Researcher: The target is the regulatory protein TetR from Alphaproteobacteria: MVLCYDRSMATIASVTASGSKADQIIAATRSLFVRYGYRRTSVDDIAREAGVAKATLYLHFSGKEEMFREMIRRFQLLQEERCAAAEAIETSVENKIVALIDAVYGTTIEWFENTAHIEELKSVALHEISVPVDEPVQAFRRRLTRMIKAAEERGELRLSAVGSSAQDVAQVLLFAAYGAKHAAHATHASFHAALPGIVRLILVGMIPADIA

The starting binder is a nanobody, numbered sequentially along its chain: QVQLQESGGGLVQAGGSLTLSCAVSGLTFSDYVIGWFRQAPGKEREFVAAIFVWLGVTYYTDSVKGRFTISRDNAKNTVFLQMNSLKPEDTAVYYCAALGKYRAKKYRDEEKYDYWGQGTQVTVSS

Predicted structure:
Amino acid sequence: MVLCYDRSMATIASVTASGSKADQIIAATRSLFVRYGYRRTSVDDIAREAGVAKATLYLHFSGKEEMFREMIRRFQLLQEERCAAAEAIETSVENKIVALIDAVYGTTIEWFENTAHIEELKSVALHEISVPVDEPVQAFRRRLTRMIKAAEERGELRLSAVGSSAQDVAQVLLFAAYGAKHAAHATHASFHAALPGIVRLILVGMIPADIA
Amino acid sequence: QVQLQESGGGLVQAGGSLTLSCAVSGLTFSDYVIGWFRQAPGKEREFVAAIFVWLGVTYYTDSVKGRFTISRDNAKNTVFLQMNSLKPEDTAVYYCAALGKYRAKKYRDEEKYDYWGQGTQVTVSS
Repeated sequence: MVLCYDRSMATIASVTASGSKADQIIAATRSLFVRYGYRRTSVDDIAREAGVAKATLYLHFSGKEEMFREMIRRFQLLQEERCAAAEAIETSVENKIVALIDAVYGTTIEWFENTAHIEELKSVALHEISVPVDEPVQAFRRRLTRMIKAAEERGELRLSAVGSSAQDVAQVLLFAAYGAKHAAHATHASFHAALPGIVRLILVGMIPADIA
Repeated sequence: QVQLQESGGGLVQAGGSLTLSCAVSGLTFSDYVIGWFRQAPGKEREFVAAIFVWLGVTYYTDSVKGRFTISRDNAKNTVFLQMNSLKPEDTAVYYCAALGKYRAKKYRDEEKYDYWGQGTQVTVSS
């Protein structure tokens, strides 16, 4: 529940570089890991990119592993904040689901820029610094599931019409969003354009004919 | 480099209609709320309507509901405010403004908007 002061989608540097040396170091860490990967980035590279002396960097972090762990923590907290903002929108469950998926995958696209190094970063996070890379996906699935169940309780959805559980519907939404994000030539813009239609297509059979 | 340009203002008789446009450039249109605000002479600027571009969801202040319609054209990065059944109390300078989508909850709060147009005058005579 870290609070990020997000006035707009200005840049990740604006959100993470609030003026502290730690913020500057983590922004540099993210940029270099996205461009060159974990193993080819040195602490010297990070210090130079951040515009700080190596000694100053070591006053804040013990090494590359700690900087990476903090980078991931900040990404996950930003994503959580944006998910909460999406859920707070007063709109239909269909639009809330679009907003929630957009918060998760849109933030991921913004933060990691579809880096070629993503599999290395995941492997290092899991195996070398013991960050559970699967838990954020599971948390997101649980959040979707809760939202769908609540919508059914309110009469906005009728899952029996399609014979599926809320968890199954949430999983289908995740598969479809993943597919849209990783489609050949997918961009931030094409993902945004496709997402509402995908959600509509999945949910249409469980929306009661009339709520009147 | 971020620009919001309003157009379509003018003089109209009560009961008439106008369509305002807000052309947006220098930002990713689908990442924003576009809001319309208005300021009558001697009054504070007030919220009129907003569209959450990535969702197509719209909101209106009570005094314009049923008379005003906000819409968008994603291909042209443009938001429209169709104003029908205009009243003298609708006379104001109308501004469009942009707010990042992750702060959409604050869409009524003018202080949270990062980018503003220069405004267009709407005058409704009796």

Where does it sit?

Modeller: On target helices bearing R82, N95, V98, A99, D102 and A103, and the loop at I89 and E90. The binder's CDR2 and CDR3 make the contacts. All structures and effects here are computed, and none has been confirmed by experiment.

Researcher: What do L55I and G100H do together?

Modeller: Computed binding goes down sharply. In CDR2, L55 rests on the target's V98 and A99, while G100 in CDR3 has no stable partner. The mutant cannot be placed reliably, and either swap could be responsible.

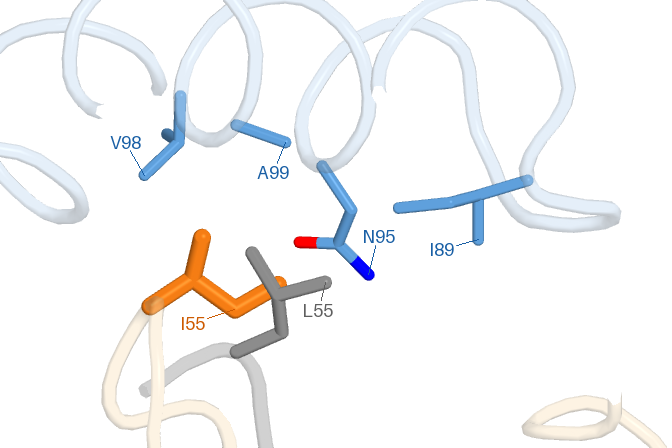
L55I near the target's N95, V98 and A99, with the old side chain gray, the new one orange and target residues blue. Only one of the repeated predictions is pictured each time, with dashes for its possible hydrogen bonds; only those that persist from model to model count as bonds in the text.

Researcher: And Y32D, in CDR1?

Modeller: It ranks far worse, with no dependable pose. Y32 has no lasting target contact, so the contacts don't explain this. Its ring may support the binder's own loops.

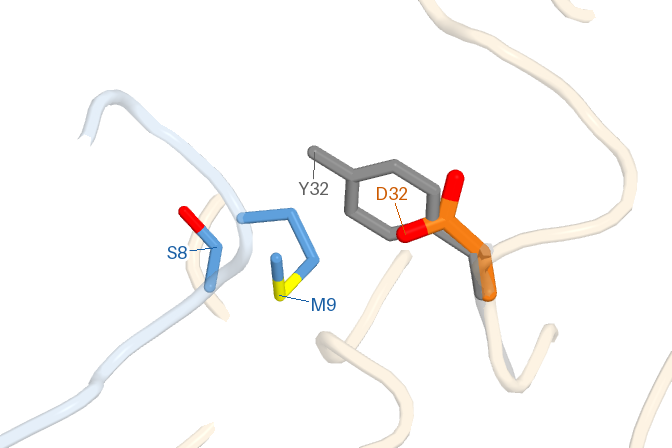
Y32D, overlaid on the earlier pose, near the target's S8 and M9.

Researcher: What about Y102W, in CDR3?

Modeller: It is predicted to improve binding and becomes the baseline. The tyrosine lies against the target's M9, R82 and A103; tryptophan gives up M9 and adds the target's D102. Its broader ring plausibly covers this helical surface more fully.

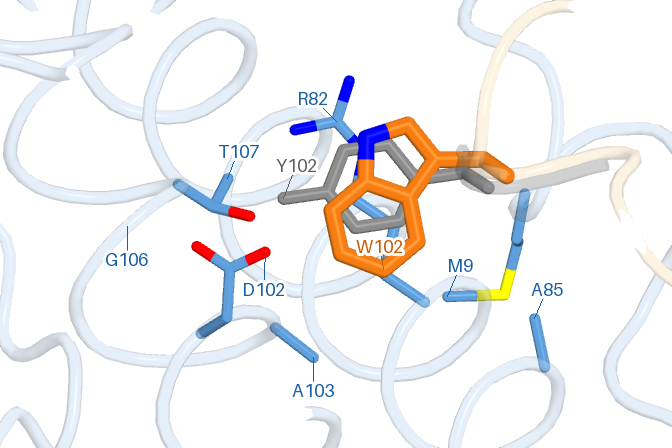
Y102W with the target's M9, R82, D102 and A103.

Researcher: L55F with K101V?

Modeller: A much poorer predicted binder, with no clear placement. In the baseline, L55 touches the target's N95, V98 and A99, and K101 forms a salt bridge to its D102 and a hydrogen bond to its H192. Valine can form neither, but the two swaps can't be separated.

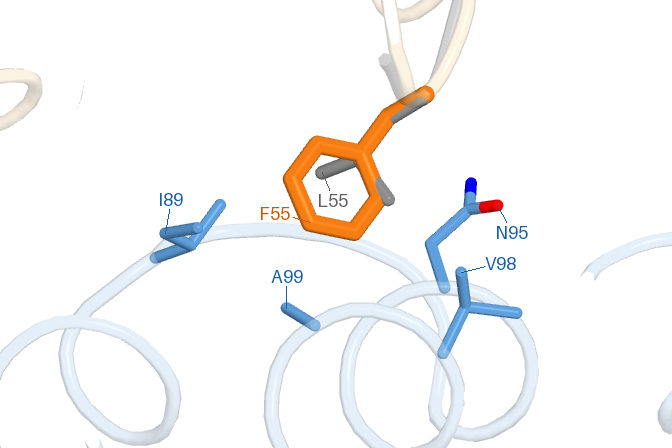
L55F, overlaid on the earlier pose, near the target's N95, V98 and A99.

Researcher: L55Y on its own?

Modeller: That is predicted to be strongly deleterious. Leucine's fit against the target's V98 and A99 gives way to an uncertain pose. A rigid ring with a hydroxyl may be the wrong shape for that small nonpolar patch.

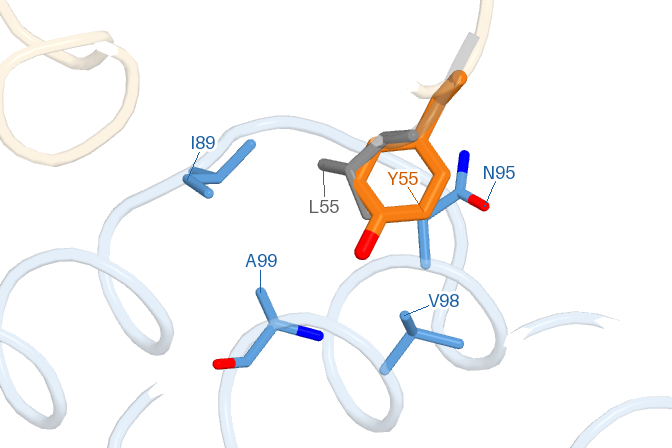
L55Y beside the target's N95, V98 and A99.

Researcher: How about L55V plus Y59I?

Modeller: Computed binding drops steeply, and no pose is trustworthy. Valine has less reach than leucine, and isoleucine cannot make Y59's hydrogen bond to the backbone of the target's E90. Either could matter.

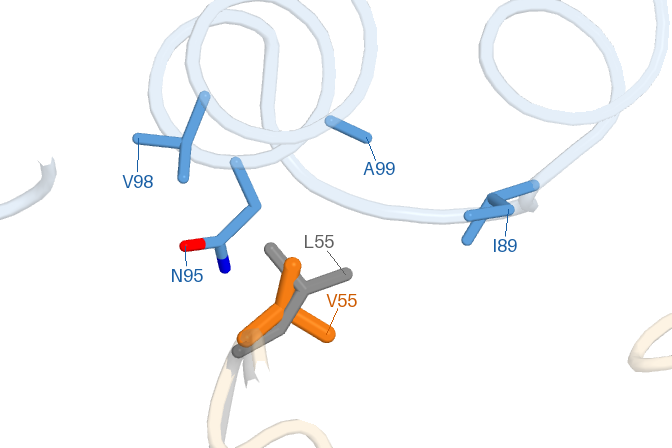
L55V, overlaid on the earlier pose, near the target's V98 and A99.

Researcher: K101Q and K106Y?

Modeller: The mutant ranks much worse and has no settled position. Glutamine can hydrogen-bond but lacks the charge to pair with the target's D102. K106, also in CDR3, has no regular partner, which points toward K101Q without proving it.

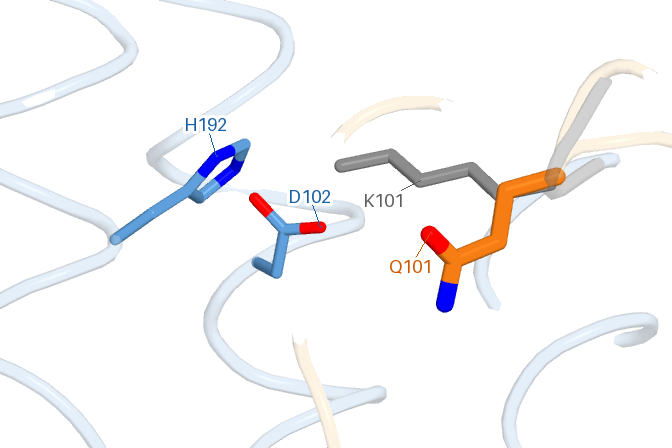
K101Q, overlaid on the earlier pose, with the target's D102 and H192.

Researcher: What happens with L55N and K101H?

Modeller: They are predicted to impair binding severely, leaving the pose unresolved. Asparagine brings a polar group to the target's V98 and A99, while histidine, short and mostly uncharged, is an unlikely partner for its D102. Their shares are unknown.

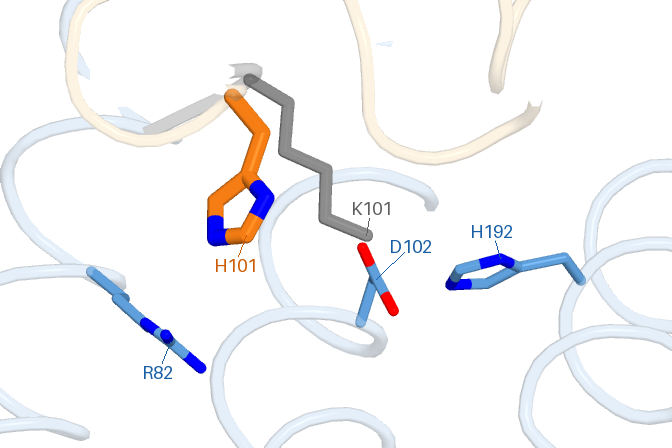
K101H, overlaid on the earlier pose, with the target's R82, D102 and H192.

Researcher: V57Y with Y59S, both in CDR2?

Modeller: Computed binding goes down. V57 sits against the target's T91 and N95. Y57 keeps T91 and hydrogen-bonds to the E90 backbone, as Y59 did, while S59 makes no lasting contact. The binder's K105 gains the target's A88, but both 55 and 57 lose its N95, which may outweigh the gains.

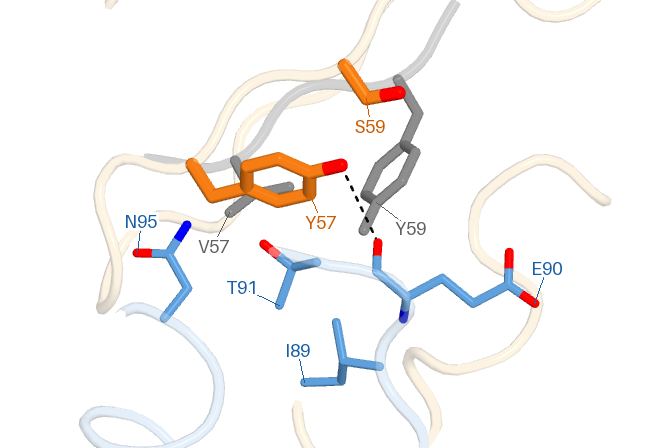
V57Y and Y59S with the target's I89, E90, T91 and N95.

Researcher: K101Y together with W102Y?

Modeller: This is a far poorer predicted binder, without a credible pose. It removes the lysine that pairs with the target's D102 and undoes the tryptophan swap. The starting design holds a pose with Y102, so suspicion falls on K101Y.

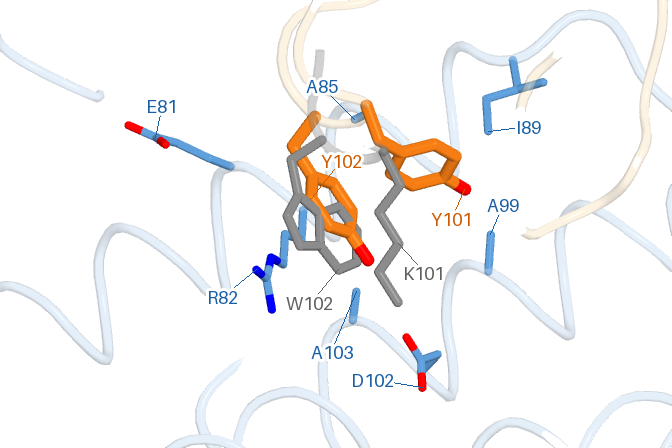
K101Y and W102Y near the target's R82, D102 and A103.

Researcher: And K101Y alone?

Modeller: It is predicted to be highly deleterious. Even with W102 present, the binder has no reliable placement. Tyrosine cannot replace the salt bridge to the target's D102, and every replacement at 101 so far lacks a firm positive charge.

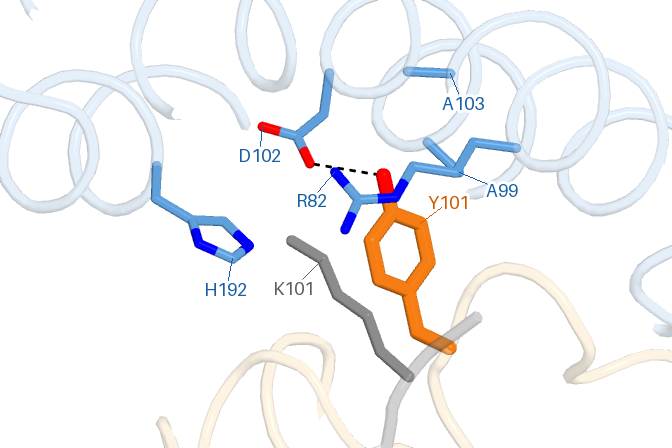
K101Y with the target's D102 and H192.

Researcher: What does W102L do?

Modeller: Computed binding falls a long way, and the pose becomes doubtful. Leucine is hydrophobic but lacks a flat face to lay across the target's R82 and A103. Tyrosine and tryptophan both hold a pose, suggesting that an aromatic ring matters.

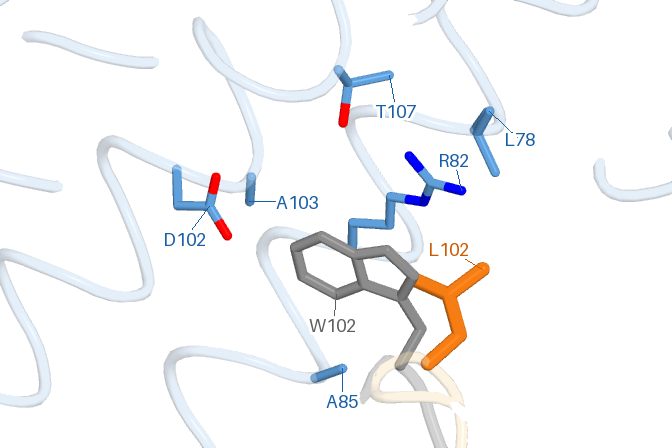
W102L, overlaid on the earlier pose, near the target's R82, D102 and A103.

Researcher: L55I by itself?

Modeller: It ranks far worse, with no convincing pose, so this swap needs no help from G100H. Isoleucine matches leucine's size but branches nearer the backbone. The fit against the target's N95, V98 and A99, or the loop's own conformation, seems to depend on exact shape.

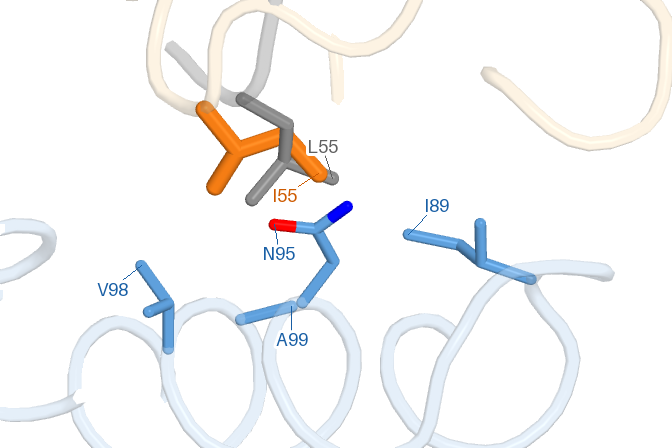
L55I beside the target's I89, N95, V98 and A99.

Researcher: D31R with W102Y?

Modeller: The pair is predicted to impair binding greatly, and placement is uncertain. D31, in CDR1, only grazes the target's H188 and H192. With Y102 restored, this is simply the starting design plus D31R, which implicates the long, positive arginine, though such faint contacts don't explain why.

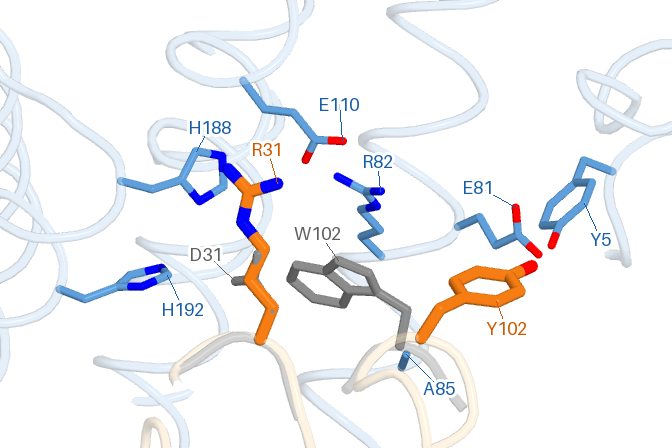
D31R and W102Y, overlaid on the earlier pose, with the target's R82, H188 and H192.

Researcher: S30P and L55V?

Modeller: A much poorer predicted binder, with no well-defined pose. In CDR1, S30 touches and hydrogen-bonds to the target's H192; proline has no hydrogen to donate and constrains the loop. Valine shortens the side chain facing the target's V98. Neither swap is isolated.

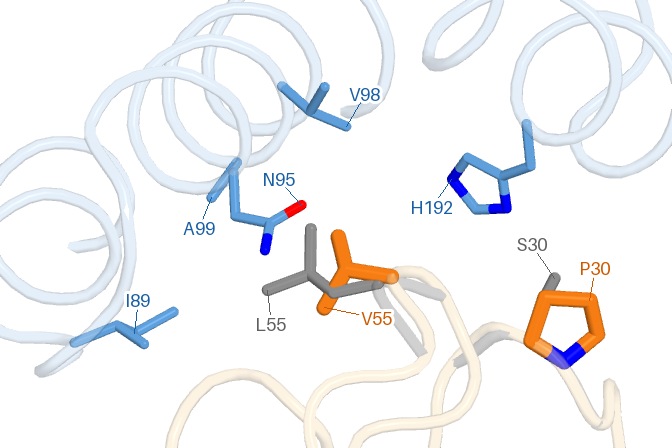
S30P and L55V, overlaid on the earlier pose, with the target's V98, A99 and H192.

Researcher: D31H plus K101H?

Modeller: Computed binding goes down heavily, and the binder can't be positioned with confidence. D31's touch on the target's H188 and H192 is light, so losing K101's salt bridge is the likelier cause, although D31H may contribute.

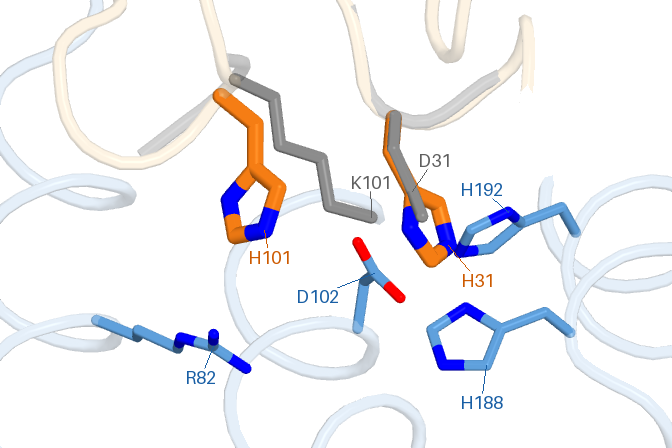
D31H and K101H, overlaid on the earlier pose, with the target's D102, H188 and H192.

Researcher: What about V57L?

Modeller: It ranks worse. Leucine keeps valine's contact with the target's T91 but loses N95, as tyrosine does. The compact valine seems better suited to reaching both.

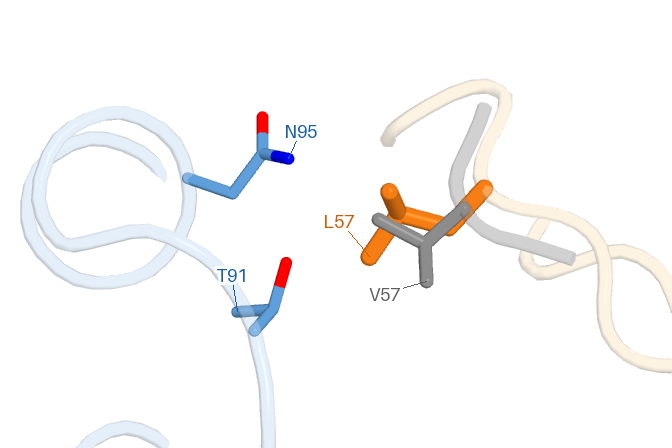
V57L with the target's T91 and N95.

Researcher: F52L with K112E?

Modeller: These are predicted to be beneficial, and both are carried forward. In CDR2, F52 leans on the target's I89, which L52 only brushes. Position 112, in CDR3, has no stable target contact either way. Meanwhile the binder's A104 meets I89 and its Y59 settles against the target's E90. The smaller leucine may let the loops move closer, or the charge reversal may act indirectly; neither swap can take the credit alone.

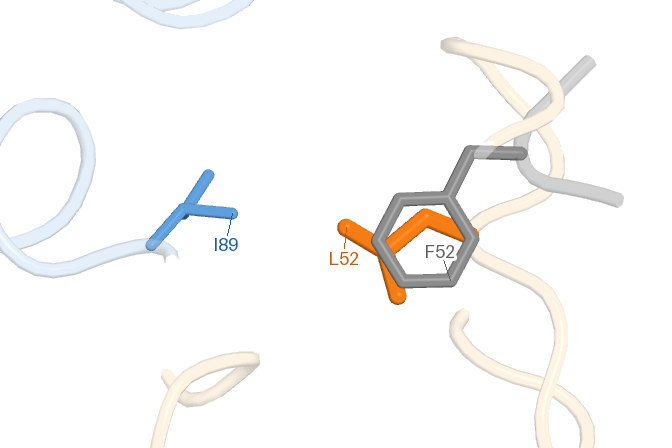
F52L beside the target's I89.

Researcher: Which design is best overall?

Modeller: The one with Y102W, F52L and K112E, which ranks far better than the start and has a confidently predicted interface: QVQLQESGGGLVQAGGSLTLSCAVSGLTFSDYVIGWFRQAPGKEREFVAAILVWLGVTYYTDSVKGRFTISRDNAKNTVFLQMNSLKPEDTAVYYCAALGKWRAKKYRDEEEYDYWGQGTQVTVSS

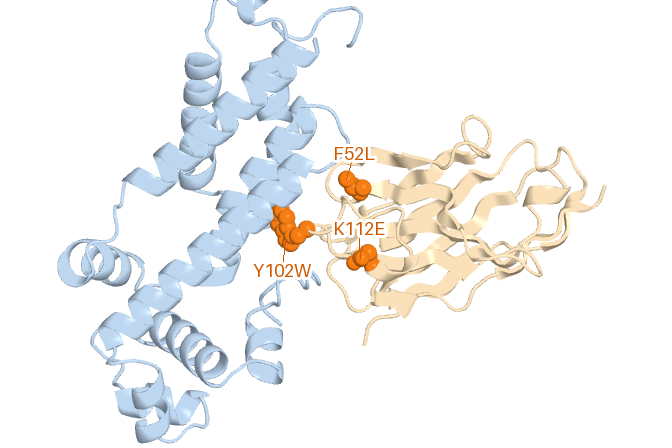
The final complex, with the target pale blue, the binder pale orange and the changed side chains as orange spheres.

Researcher: So what does this target want from a binder?

Modeller: The predictions favor a large aromatic, best of all tryptophan, at binder position 102, over the target's R82, D102 and A103, and lysine at 101 to pair with that aspartate. In CDR2 they favor leucine at 55 against the target's V98, compact valine at 57 against its T91 and N95, and keeping Y59 bonded to its E90 backbone. Leucine at 52 with glutamate at 112 is favored as a pair.

The final model also has the binder's R108 and D114 in salt bridges with the target's E90 and R7, and its R103, A104 and K105 against the target's S8, I89 and A88, respectively, though no swap probes these.

The predictions argue against reshaping 55, even to isoleucine, enlarging 57, or losing the charge at 101 or the ring at 102. They also disfavor Y32D and, less directly, D31R, so a residue with little target contact is not necessarily free to change.